The binder, an antibody Fv, covers a largely helical face of a PTS HPr component family protein from Desmospora, along with nearby loops and the edge of a strand. All structures and outcomes here are computed: a model's prediction judges each change, with no laboratory measurement.

Target sequence: MRVERTLYVERIWSIQEMAVFVSMARELDNPITLEYRSGTANGKGLLGIVSLMMKVTTGETIRLVVSGSGASDAMAALLKQLPLGIVADPKNQNCVSHTL

Starting design: VH: QVHLQQSGAELMKPGASVKISCKATGYNFIIYYMEWVKQRPGHGLEWLGEIKPAFNNTHYNEKFKGKATFTTDTSSNTAYMQLSSLTSEDSAVYYCSRKDLYRNKLYWGQGTSVTVSS VL: DIVMTQATPSIPVTPGESVSISCRSNKSLLDPDGKYFLYWFLQRPGQSPRLLIFRASNRASGVPDRFSGSGSGTAFTLRISRVEAADVGIYFCLQLIQTPYTFGAGTKLELK

Co-folded model of the target and the binder:
């Protein structure tokens, strides 16, 4: 099971906001990945998230990917808890992938 | 193990302010929203808004903006709601609540009764 | 804002009967993942609400199988088979799809 969402970046996260996101991700059993262009980062690793997010500018999009059992519930939990300045893009929220 | 302990009942006069507390245990208080809910007899339940202690991220129901103010004290894992300029319409039971959408659970405090005398 | 409507304020019942409680929304409660963010609660006098059904059709832990939820889109039903005296109280629906989160006005289940 793989679920993904496009996130619109209204404001660049601080390192402290990135750490909060990582903390939330670590409380879920699911594999979690952020993607930006060709780059990816493990959502449970602060250094990777910091490295990826330093490349992002305001007005761009990133992709949040959750996989494994219960991916839809994990995605819902993450989306309801996103730091201010990152929002799910309503136009791209229809993308649900059931792979294999 | 998630527990939300609210402060005791309040008897208030019109025009005063009151501050209700909700002490959280059993989960990471800083990274999750705390919800506030009002219940009046005959008016059901109304969501007042929510606050995440990390960075004081807040969302108010517009109906209650200016009436209710949310704060937190992260050193004591306690959320607060202040109600200002009290009227009889503020007489209600107020709940704090935490939603856990991953585990599909909602946790509620025991409620705090506020009575505004006429 | 999403308006949640429970058209029936009170339902008198006799123990052993089956009952259905309706809840309607003025907008779809479906999220992009195909989940309905509709929740059912029971509140007994003097108690905090107790979750019965999550995401429209799933029983919460410890809830007897005589409680079931159904529905889709904007129309939802809580069914209670073989009503017991302990089922007396007020039943609310709640949507968690978007803020402000909103409740139905409640449906009181009373013994005849």
């Amino acid at each position: 099971m793989r679920v993904e969402r496009t996130l619109y970046v209204e404001r660049i996260w601080s390192i402290q906001e990135m750490a909060v996101f990582v903390s939330m991700a670590r409380e879920l059993d699911n594999p979690i990945t952020l993607e930006y262009r060709s780059g990816t980062a493990n959502g449970k690793g602060l250094l990777g998230i910091v490295s990826l997010m330093m490349k992002v500018t305001t007005g761009e999009t990133i992709r949040l990917v959750v996989s494994g059992s219960g991916a839809s519930d994990a995605m819902a939990a993450l989306l309801k808890q996103l730091p201010l300045g990152i929002v799910a893009d309503p136009k791209n929220q229809n993308c649900v992938s059931h792979t294999l | 193990q998630v527990h939300l302990q609210q402060s005791g009942a309040e008897l208030m006069k019109p025009g005063a302010s009151v501050k209700i507390s909700c002490k959280a245990t059993g989960y990471n208080f800083i990274i999750y929203y705390m919800e506030w809910v009002k219940q009046r007899p005959g008016h059901g339940l109304e969501w007042l808004g929510e606050i995440k202690p990390a960075f004081n991220n807040t969302h108010y129901n517009e109906k209650f903006k200016g009436k209710a103010t949310f704060t937190t004290d992260t050193s004591s894992n306690t959320a607060y709601m202040q109600l200002s300029s009290l009227t009889s319409e503020d007489s209600a039971v107020y709940y704090c609540s935490r939603k856990d959408l991953y585990r599909n659970k909602l946790y509620w405090g025991q409620g705090t009764s506020v009575t505004v005398s006429s | 804002d999403i308006v949640m409507t429970q058209a029936t304020p009170s339902i008198p019942v006799t123990p052993g009967e089956s009952v259905s409680i309706s809840c309607r929304s003025n907008k779809s409660l479906l999220d992009p993942d195909g989940k309905y963010f509709l929740y059912w609660f029971l509140q007994r006098p003097g108690q905090s609400p107790r979750l019965l059904i999550f995401r429209a059709s799933n029983r919460a832990s410890g809830v007897p199988d005589r409680f079931s939820g159904s529905g889709s889109g904007t129309a939802f039903t809580l069914r209670i088979s073989r009503v017991e005296a302990a089922d007396v109280g007020i039943y609310f629906c709640l949507q968690l799809i978007q803020t402000p989160y909103t409740f139905g006005a409640g449906t009181k289940l009373e013994l005849k």

Numbering is sequential along each chain. Binder residues are marked VH or VL, and unmarked residues belong to the target.

## Trial 1: VL position 37

VL Phe37, in CDR-L1, rests against Ala76. What follows from changing phenylalanine 37 to tyrosine?

The modelled interface is about as good as before, so the starting design remains the working design. The tyrosine contacts Lys80 instead. VL Lys35 gains a salt bridge to Asp73 while VL Asp33 loses one to Arg5, and these may offset each other.

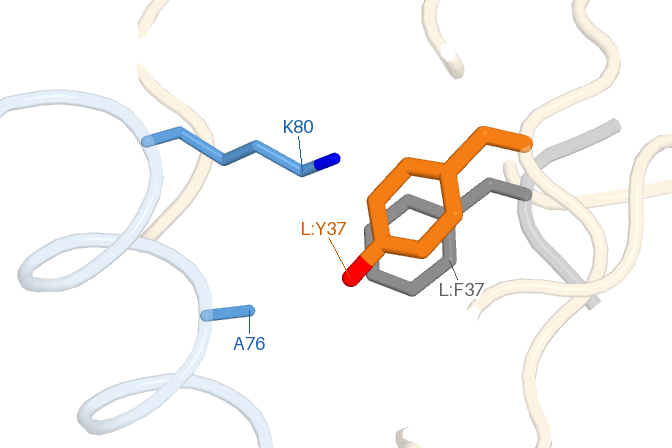
VL phenylalanine 37 to tyrosine, with Ala76 and Lys80; close-ups show the old side chain in gray, the new in orange and target residues in blue. Only one of the repeated predictions is pictured each time, with dashes for its possible hydrogen bonds; the text counts only contacts that most of the models share.

## Trial 2: VL position 97

In CDR-L3, the backbone of VL Ile97 hydrogen-bonds to Lys80. How does isoleucine 97 to methionine fare?

Predicted affinity is higher, and methionine enters the working design. The backbone bond persists, and VL Asp33 gains a contact with Val3. An unbranched side chain may let the loop settle more easily, though the contacts explain little.

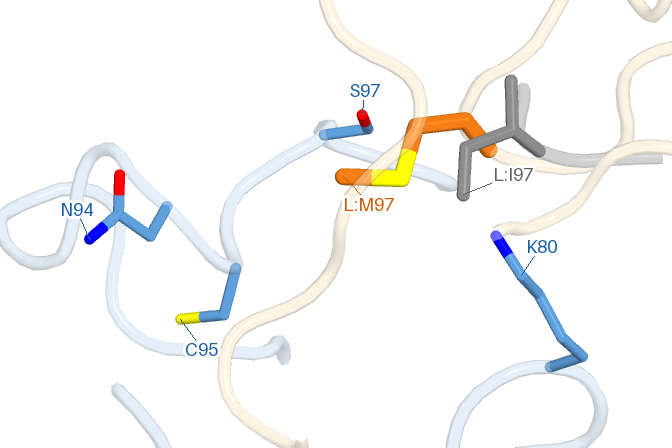
VL isoleucine 97 to methionine, with Lys80, Asn94, Cys95 and Ser97.

## Trial 3: VH position 99

VH Lys99, in CDR-H3, lies against Lys80. What does lysine 99 to leucine do?

The modelled interface improves, and the change is kept. Leucine still touches Lys80, which now forms salt bridges with VH Glu35 and VH Glu50, although VH Tyr32 and VH Tyr33 lose contacts with Gln81. Removing a positive charge while keeping the bulk probably lets the target's lysine reach those glutamates.

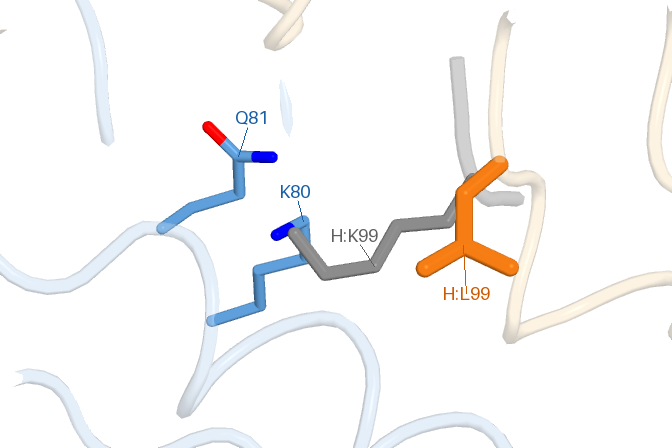
VH lysine 99 to leucine, with Lys80 and Gln81.

## Trial 4: VH position 30

VH Ile30, in CDR-H1, has no lasting contact with the target. Does isoleucine 30 to threonine matter?

The design is more likely to bind, by the model, so threonine joins the working design. It makes no stable contact either, but VH Tyr32 regains its contact with Gln81 and VH Tyr33 its backbone hydrogen bond there. The effect seems indirect, perhaps through the loop's shape.

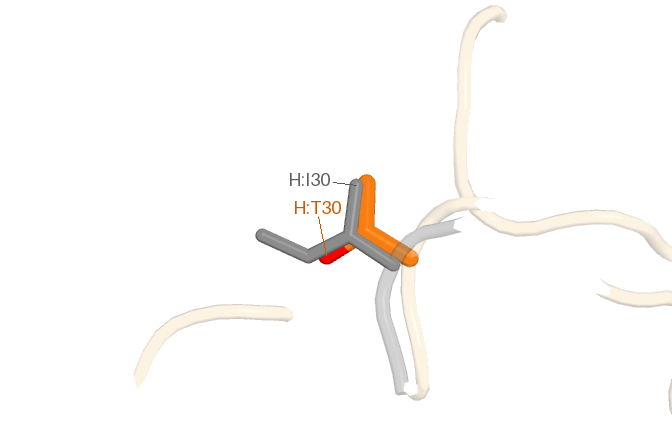
VH isoleucine 30 to threonine, with no target residue close enough to draw.

## Trial 5: VH position 33

VH Tyr33, in CDR-H1, lies against Lys80 and Gln81, its backbone hydrogen-bonding to the latter. What comes of tyrosine 33 to glutamine?

The change is predicted to impair binding and is dropped. Glutamine keeps the same contacts, while VH Lys52 moves its hydrogen bond from the backbone of Gln81 to that of Leu82. The ring's broad surface may be missed, with nothing to compensate.

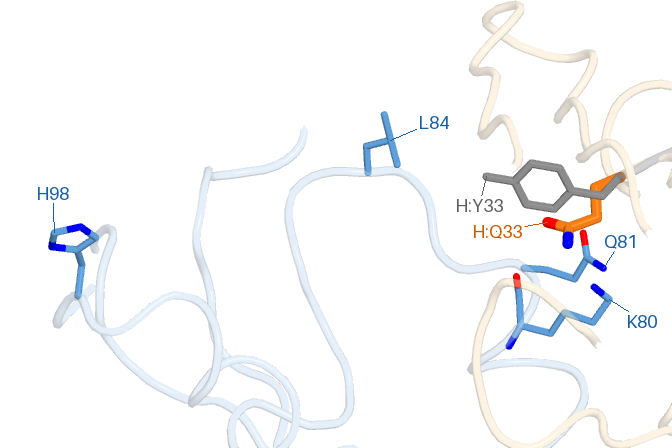
VH tyrosine 33 to glutamine, with Lys80, Gln81, Leu84 and His98.

## Trial 6: VH position 33

Starting again from VH Tyr33, against Lys80 and Gln81, what about tyrosine 33 to aspartate?

Predicted affinity is essentially unchanged, and tyrosine stays. Aspartate forms a salt bridge with Lys80 and a hydrogen bond with Gln81. Pairing with the lysine plausibly makes up for the lost ring.

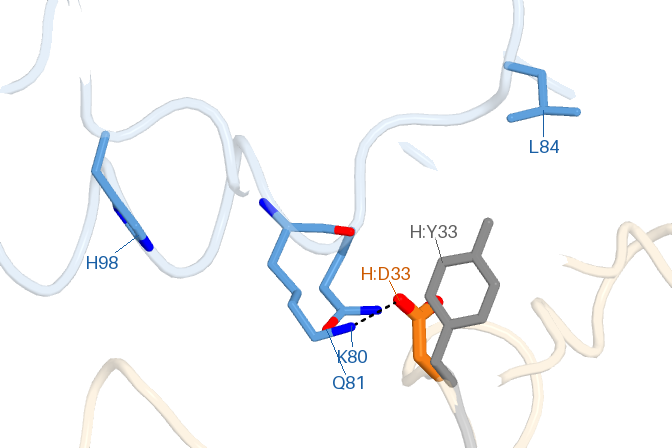
VH tyrosine 33 to aspartate, with Lys80, Gln81, Leu84 and His98.

## Trial 7: VH position 57

VH Asn57, in CDR-H2, touches Leu84. What is the effect of asparagine 57 to phenylalanine?

The modelled interface deteriorates, so asparagine is retained. Phenylalanine also touches Leu84, but the backbone bond from VH Tyr33 to Gln81 disappears. Although a ring suits leucine chemically, its bulk may unsettle the neighbouring loop.

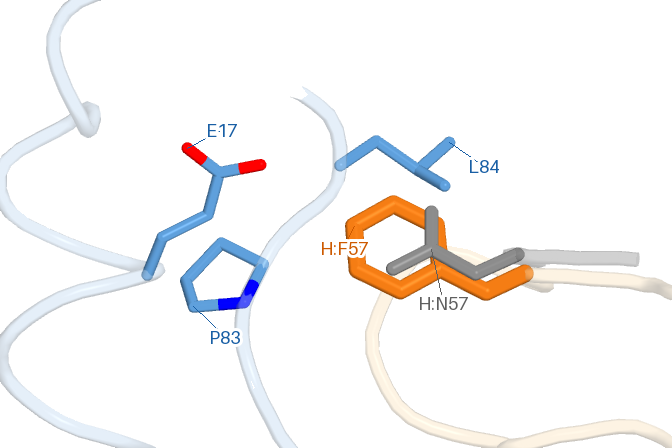
VH asparagine 57 to phenylalanine, with Glu17, Pro83 and Leu84.

## Trial 8: VL position 55

VL Arg55, in CDR-L2, forms a salt bridge with Asp73. How does the design respond to arginine 55 to glycine?

It is about equally likely to bind, by the model, and arginine remains. Glycine makes no lasting contact, but VL Lys35 now pairs with Asp73 and touches Ala76. One positive side chain apparently stands in for another.

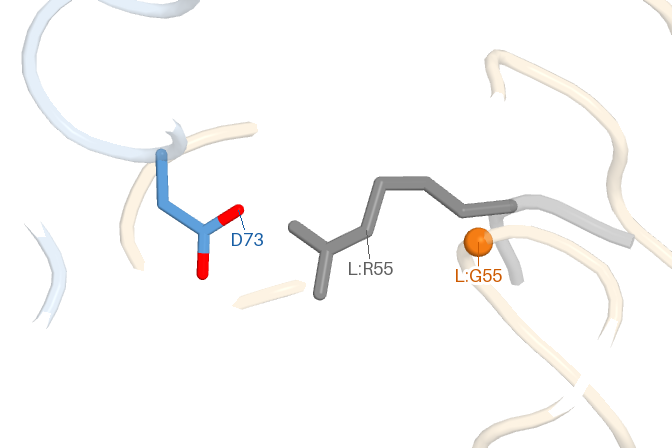
VL arginine 55 to glycine, with Asp73.

## Trial 9: VH position 101

VH Leu101, in CDR-H3, sits against Ala76, Ala77 and Lys80. What happens with leucine 101 to isoleucine?

Predicted affinity is much lower, and leucine stays. Isoleucine reaches Ala76 and Lys80 but misses Ala77. The salt bridge from VH Glu35 to Lys80 is lost, as are the contacts of VH Tyr32 and VH Tyr33 noted at Gln81 in trial 4. Branching nearer the backbone probably fits this helix surface poorly.

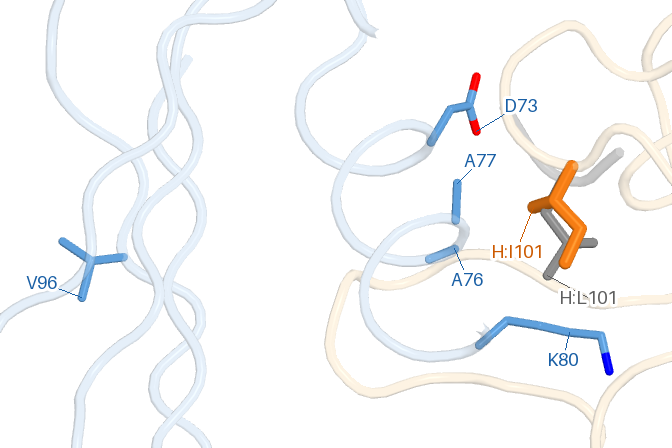
VH leucine 101 to isoleucine, with Asp73, Ala76, Ala77, Lys80 and Val96.

## Trial 10: VL position 96

VL Leu96, in CDR-L3, only grazes the target's Val96. What does leucine 96 to glutamine bring?

The modelled interface deteriorates sharply, and the change is discarded. Glutamine grazes the same valine, but VH Leu101 leaves Lys80, and VH Tyr32 and VH Tyr33 lose contacts with Gln81. Leucine's hydrophobic bulk may support the surrounding loops.

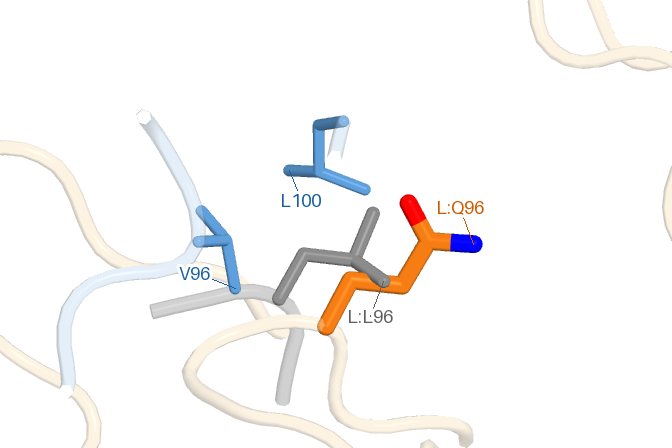
VL leucine 96 to glutamine, with the target's Val96 and Leu100.

## Trial 11: VH position 33

VH Tyr33 contacts Lys80 and Gln81, with a backbone bond to Gln81. Where does tyrosine 33 to leucine lead?

The design is far less likely to bind, by the model, so tyrosine is kept. Leucine touches both residues but loses the backbone bond. It has neither tyrosine's ring nor the polar groups of glutamine or aspartate, which may explain why it fares worse than either.

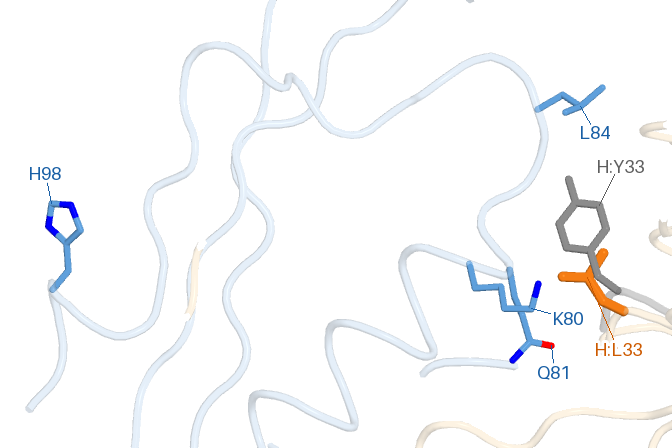
VH tyrosine 33 to leucine, with Lys80, Gln81, Leu84 and His98.

## Trial 12: VH position 99

In the working design, VH Leu99 just brushes Lys80. What results from leucine 99 to alanine?

This is predicted to impair binding severely, and leucine remains. Alanine has no stable target contact, and VH Tyr33 loses its backbone bond to Gln81. Removing the original charge is evidently not enough; the position probably needs bulk to brace its neighbours.

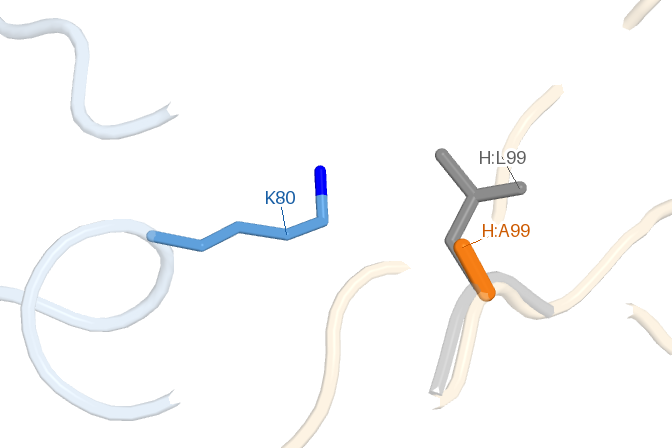
VH leucine 99 to alanine, with Lys80.

## Trial 13: VL position 96

VL Leu96 has only its faint contact with the target's Val96. How does leucine 96 to glycine turn out?

Predicted affinity is far lower, and the working design stands. The model cannot place the binder reliably, so no new contacts can be read. As with glutamine, lost hydrophobic support is a plausible cause.

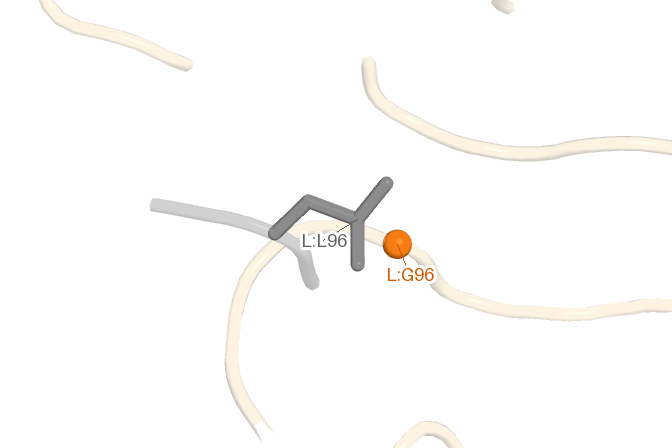
VL leucine 96 to glycine, with no target residue close enough to draw.

## Trial 14: VH position 102

VH Tyr102, in CDR-H3, nestles against Leu28, Asp73 and Ala74, and hydrogen-bonds to Asn30 and the backbone of Asp29. What does tyrosine 102 to leucine do?

The modelled interface deteriorates greatly, so tyrosine stays. No trustworthy arrangement of the complex emerges. Leucine cannot make the side-chain hydrogen bonds that probably anchor this loop.

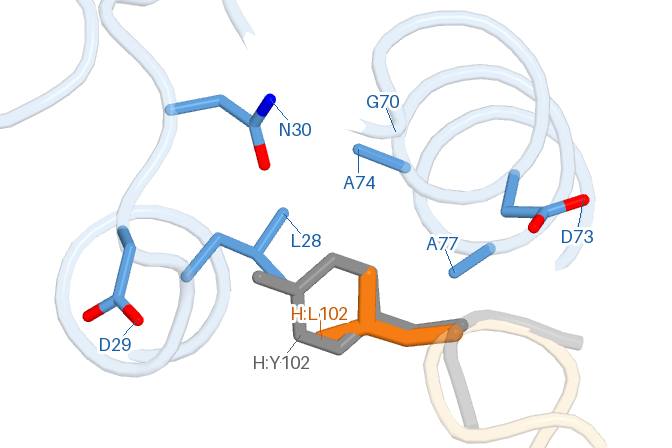
VH tyrosine 102 to leucine, with Leu28, Asp29, Asn30, Asp73 and Ala74.

## Trial 15: VH position 31

VH Ile31, in CDR-H1, covers Val20, Ser23 and Met24. What follows from isoleucine 31 to leucine?

Predicted affinity holds about level, and isoleucine is retained. Leucine covers the same residues, and VH Ala54 gains a contact with Val20. This mostly nonpolar patch seems to accept either shape.

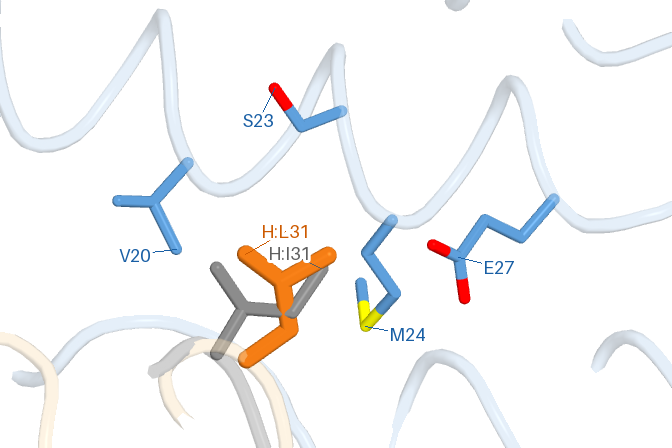
VH isoleucine 31 to leucine, with Val20, Ser23, Met24 and Glu27.

## Trial 16: VH position 102

VH Tyr102 touches Leu28, Asp73 and Ala74 while bonding to Asp29 and Asn30. What about tyrosine 102 to phenylalanine?

By the model, the design is much less likely to bind, and the change is dropped. The binder shifts, and the ring lies among Met24, Leu28, Ala77, Leu78 and Gln81, with both hydrogen bonds gone. Since only the hydroxyl was removed, that group probably holds the ring in place.

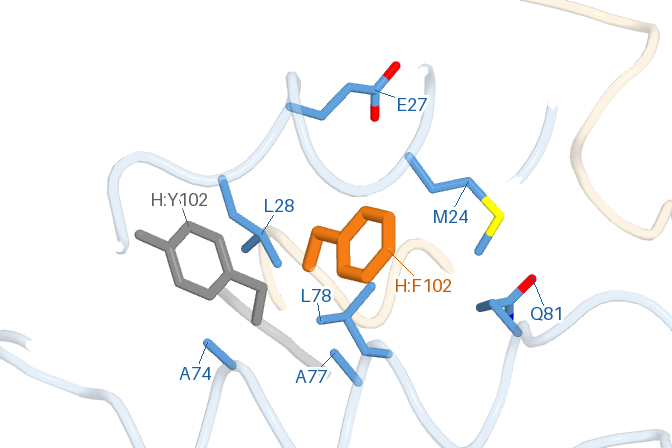
VH tyrosine 102 to phenylalanine, with Met24, Leu28, Ala77, Leu78 and Gln81.

## Trial 17: VH position 31

VH Ile31 rests on Val20, Ser23 and Met24. How does isoleucine 31 to lysine fare?

The change is predicted to impair binding heavily and is not kept. Lysine hydrogen-bonds to Ser23 and forms a salt bridge with Glu27, but leaves Val20 and Met24, while VH Tyr32 no longer lies against Glu27 or Gln81. The new polar contacts apparently cannot repay the lost hydrophobic cover.

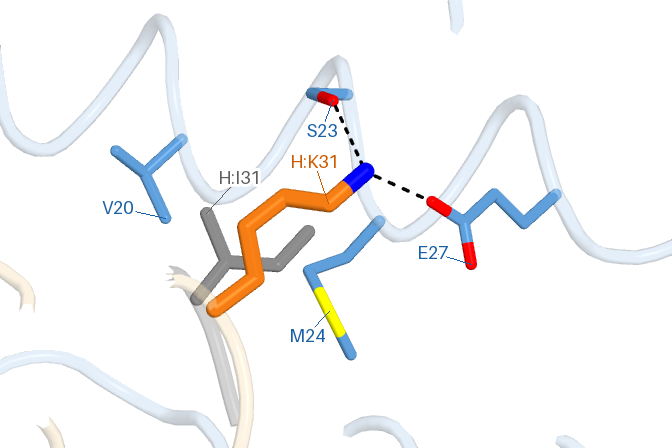
VH isoleucine 31 to lysine, with Val20, Ser23, Met24 and Glu27.

## What this target wants

The best design is the working design from trial 4, combining VL isoleucine 97 to methionine, VH lysine 99 to leucine and VH isoleucine 30 to threonine. Its interface is confidently modelled, and its predicted affinity is far higher than at the start.

Final design: VH: QVHLQQSGAELMKPGASVKISCKATGYNFTIYYMEWVKQRPGHGLEWLGEIKPAFNNTHYNEKFKGKATFTTDTSSNTAYMQLSSLTSEDSAVYYCSRLDLYRNKLYWGQGTSVTVSS VL: DIVMTQATPSIPVTPGESVSISCRSNKSLLDPDGKYFLYWFLQRPGQSPRLLIFRASNRASGVPDRFSGSGSGTAFTLRISRVEAADVGIYFCLQLMQTPYTFGAGTKLELK

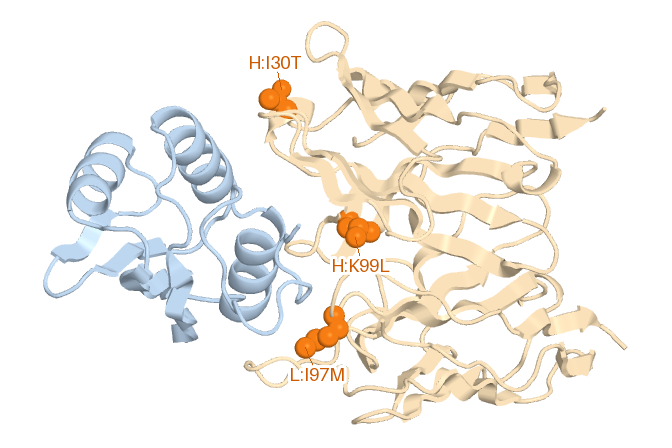
The whole final complex, with the target in pale blue, the binder in pale orange and side chains that differ from the start as orange spheres.

The predictions favor surrounding Lys80 with acidic partners, here VH Glu35 and VH Glu50, beside a bulky, uncharged VH Leu99. They favor leucine at VH 101 against Ala76 and Ala77, tyrosine at VH 102 to bond with Asp29 and Asn30, and isoleucine or leucine at VH 31 over Val20 and Met24. VH 33 does best with tyrosine or aspartate, while Asp73 seems content with either VL Arg55 or VL Lys35. VL Leu96, VL Met97 and VH Thr30 are also favored, probably for shaping the loops.

The predictions argue against losing the hydroxyl at VH 102, shrinking VH 99, or replacing VL Leu96 with glutamine or glycine. They also disfavor isoleucine at VH 101, lysine at VH 31, leucine or glutamine at VH 33, and phenylalanine at VH 57.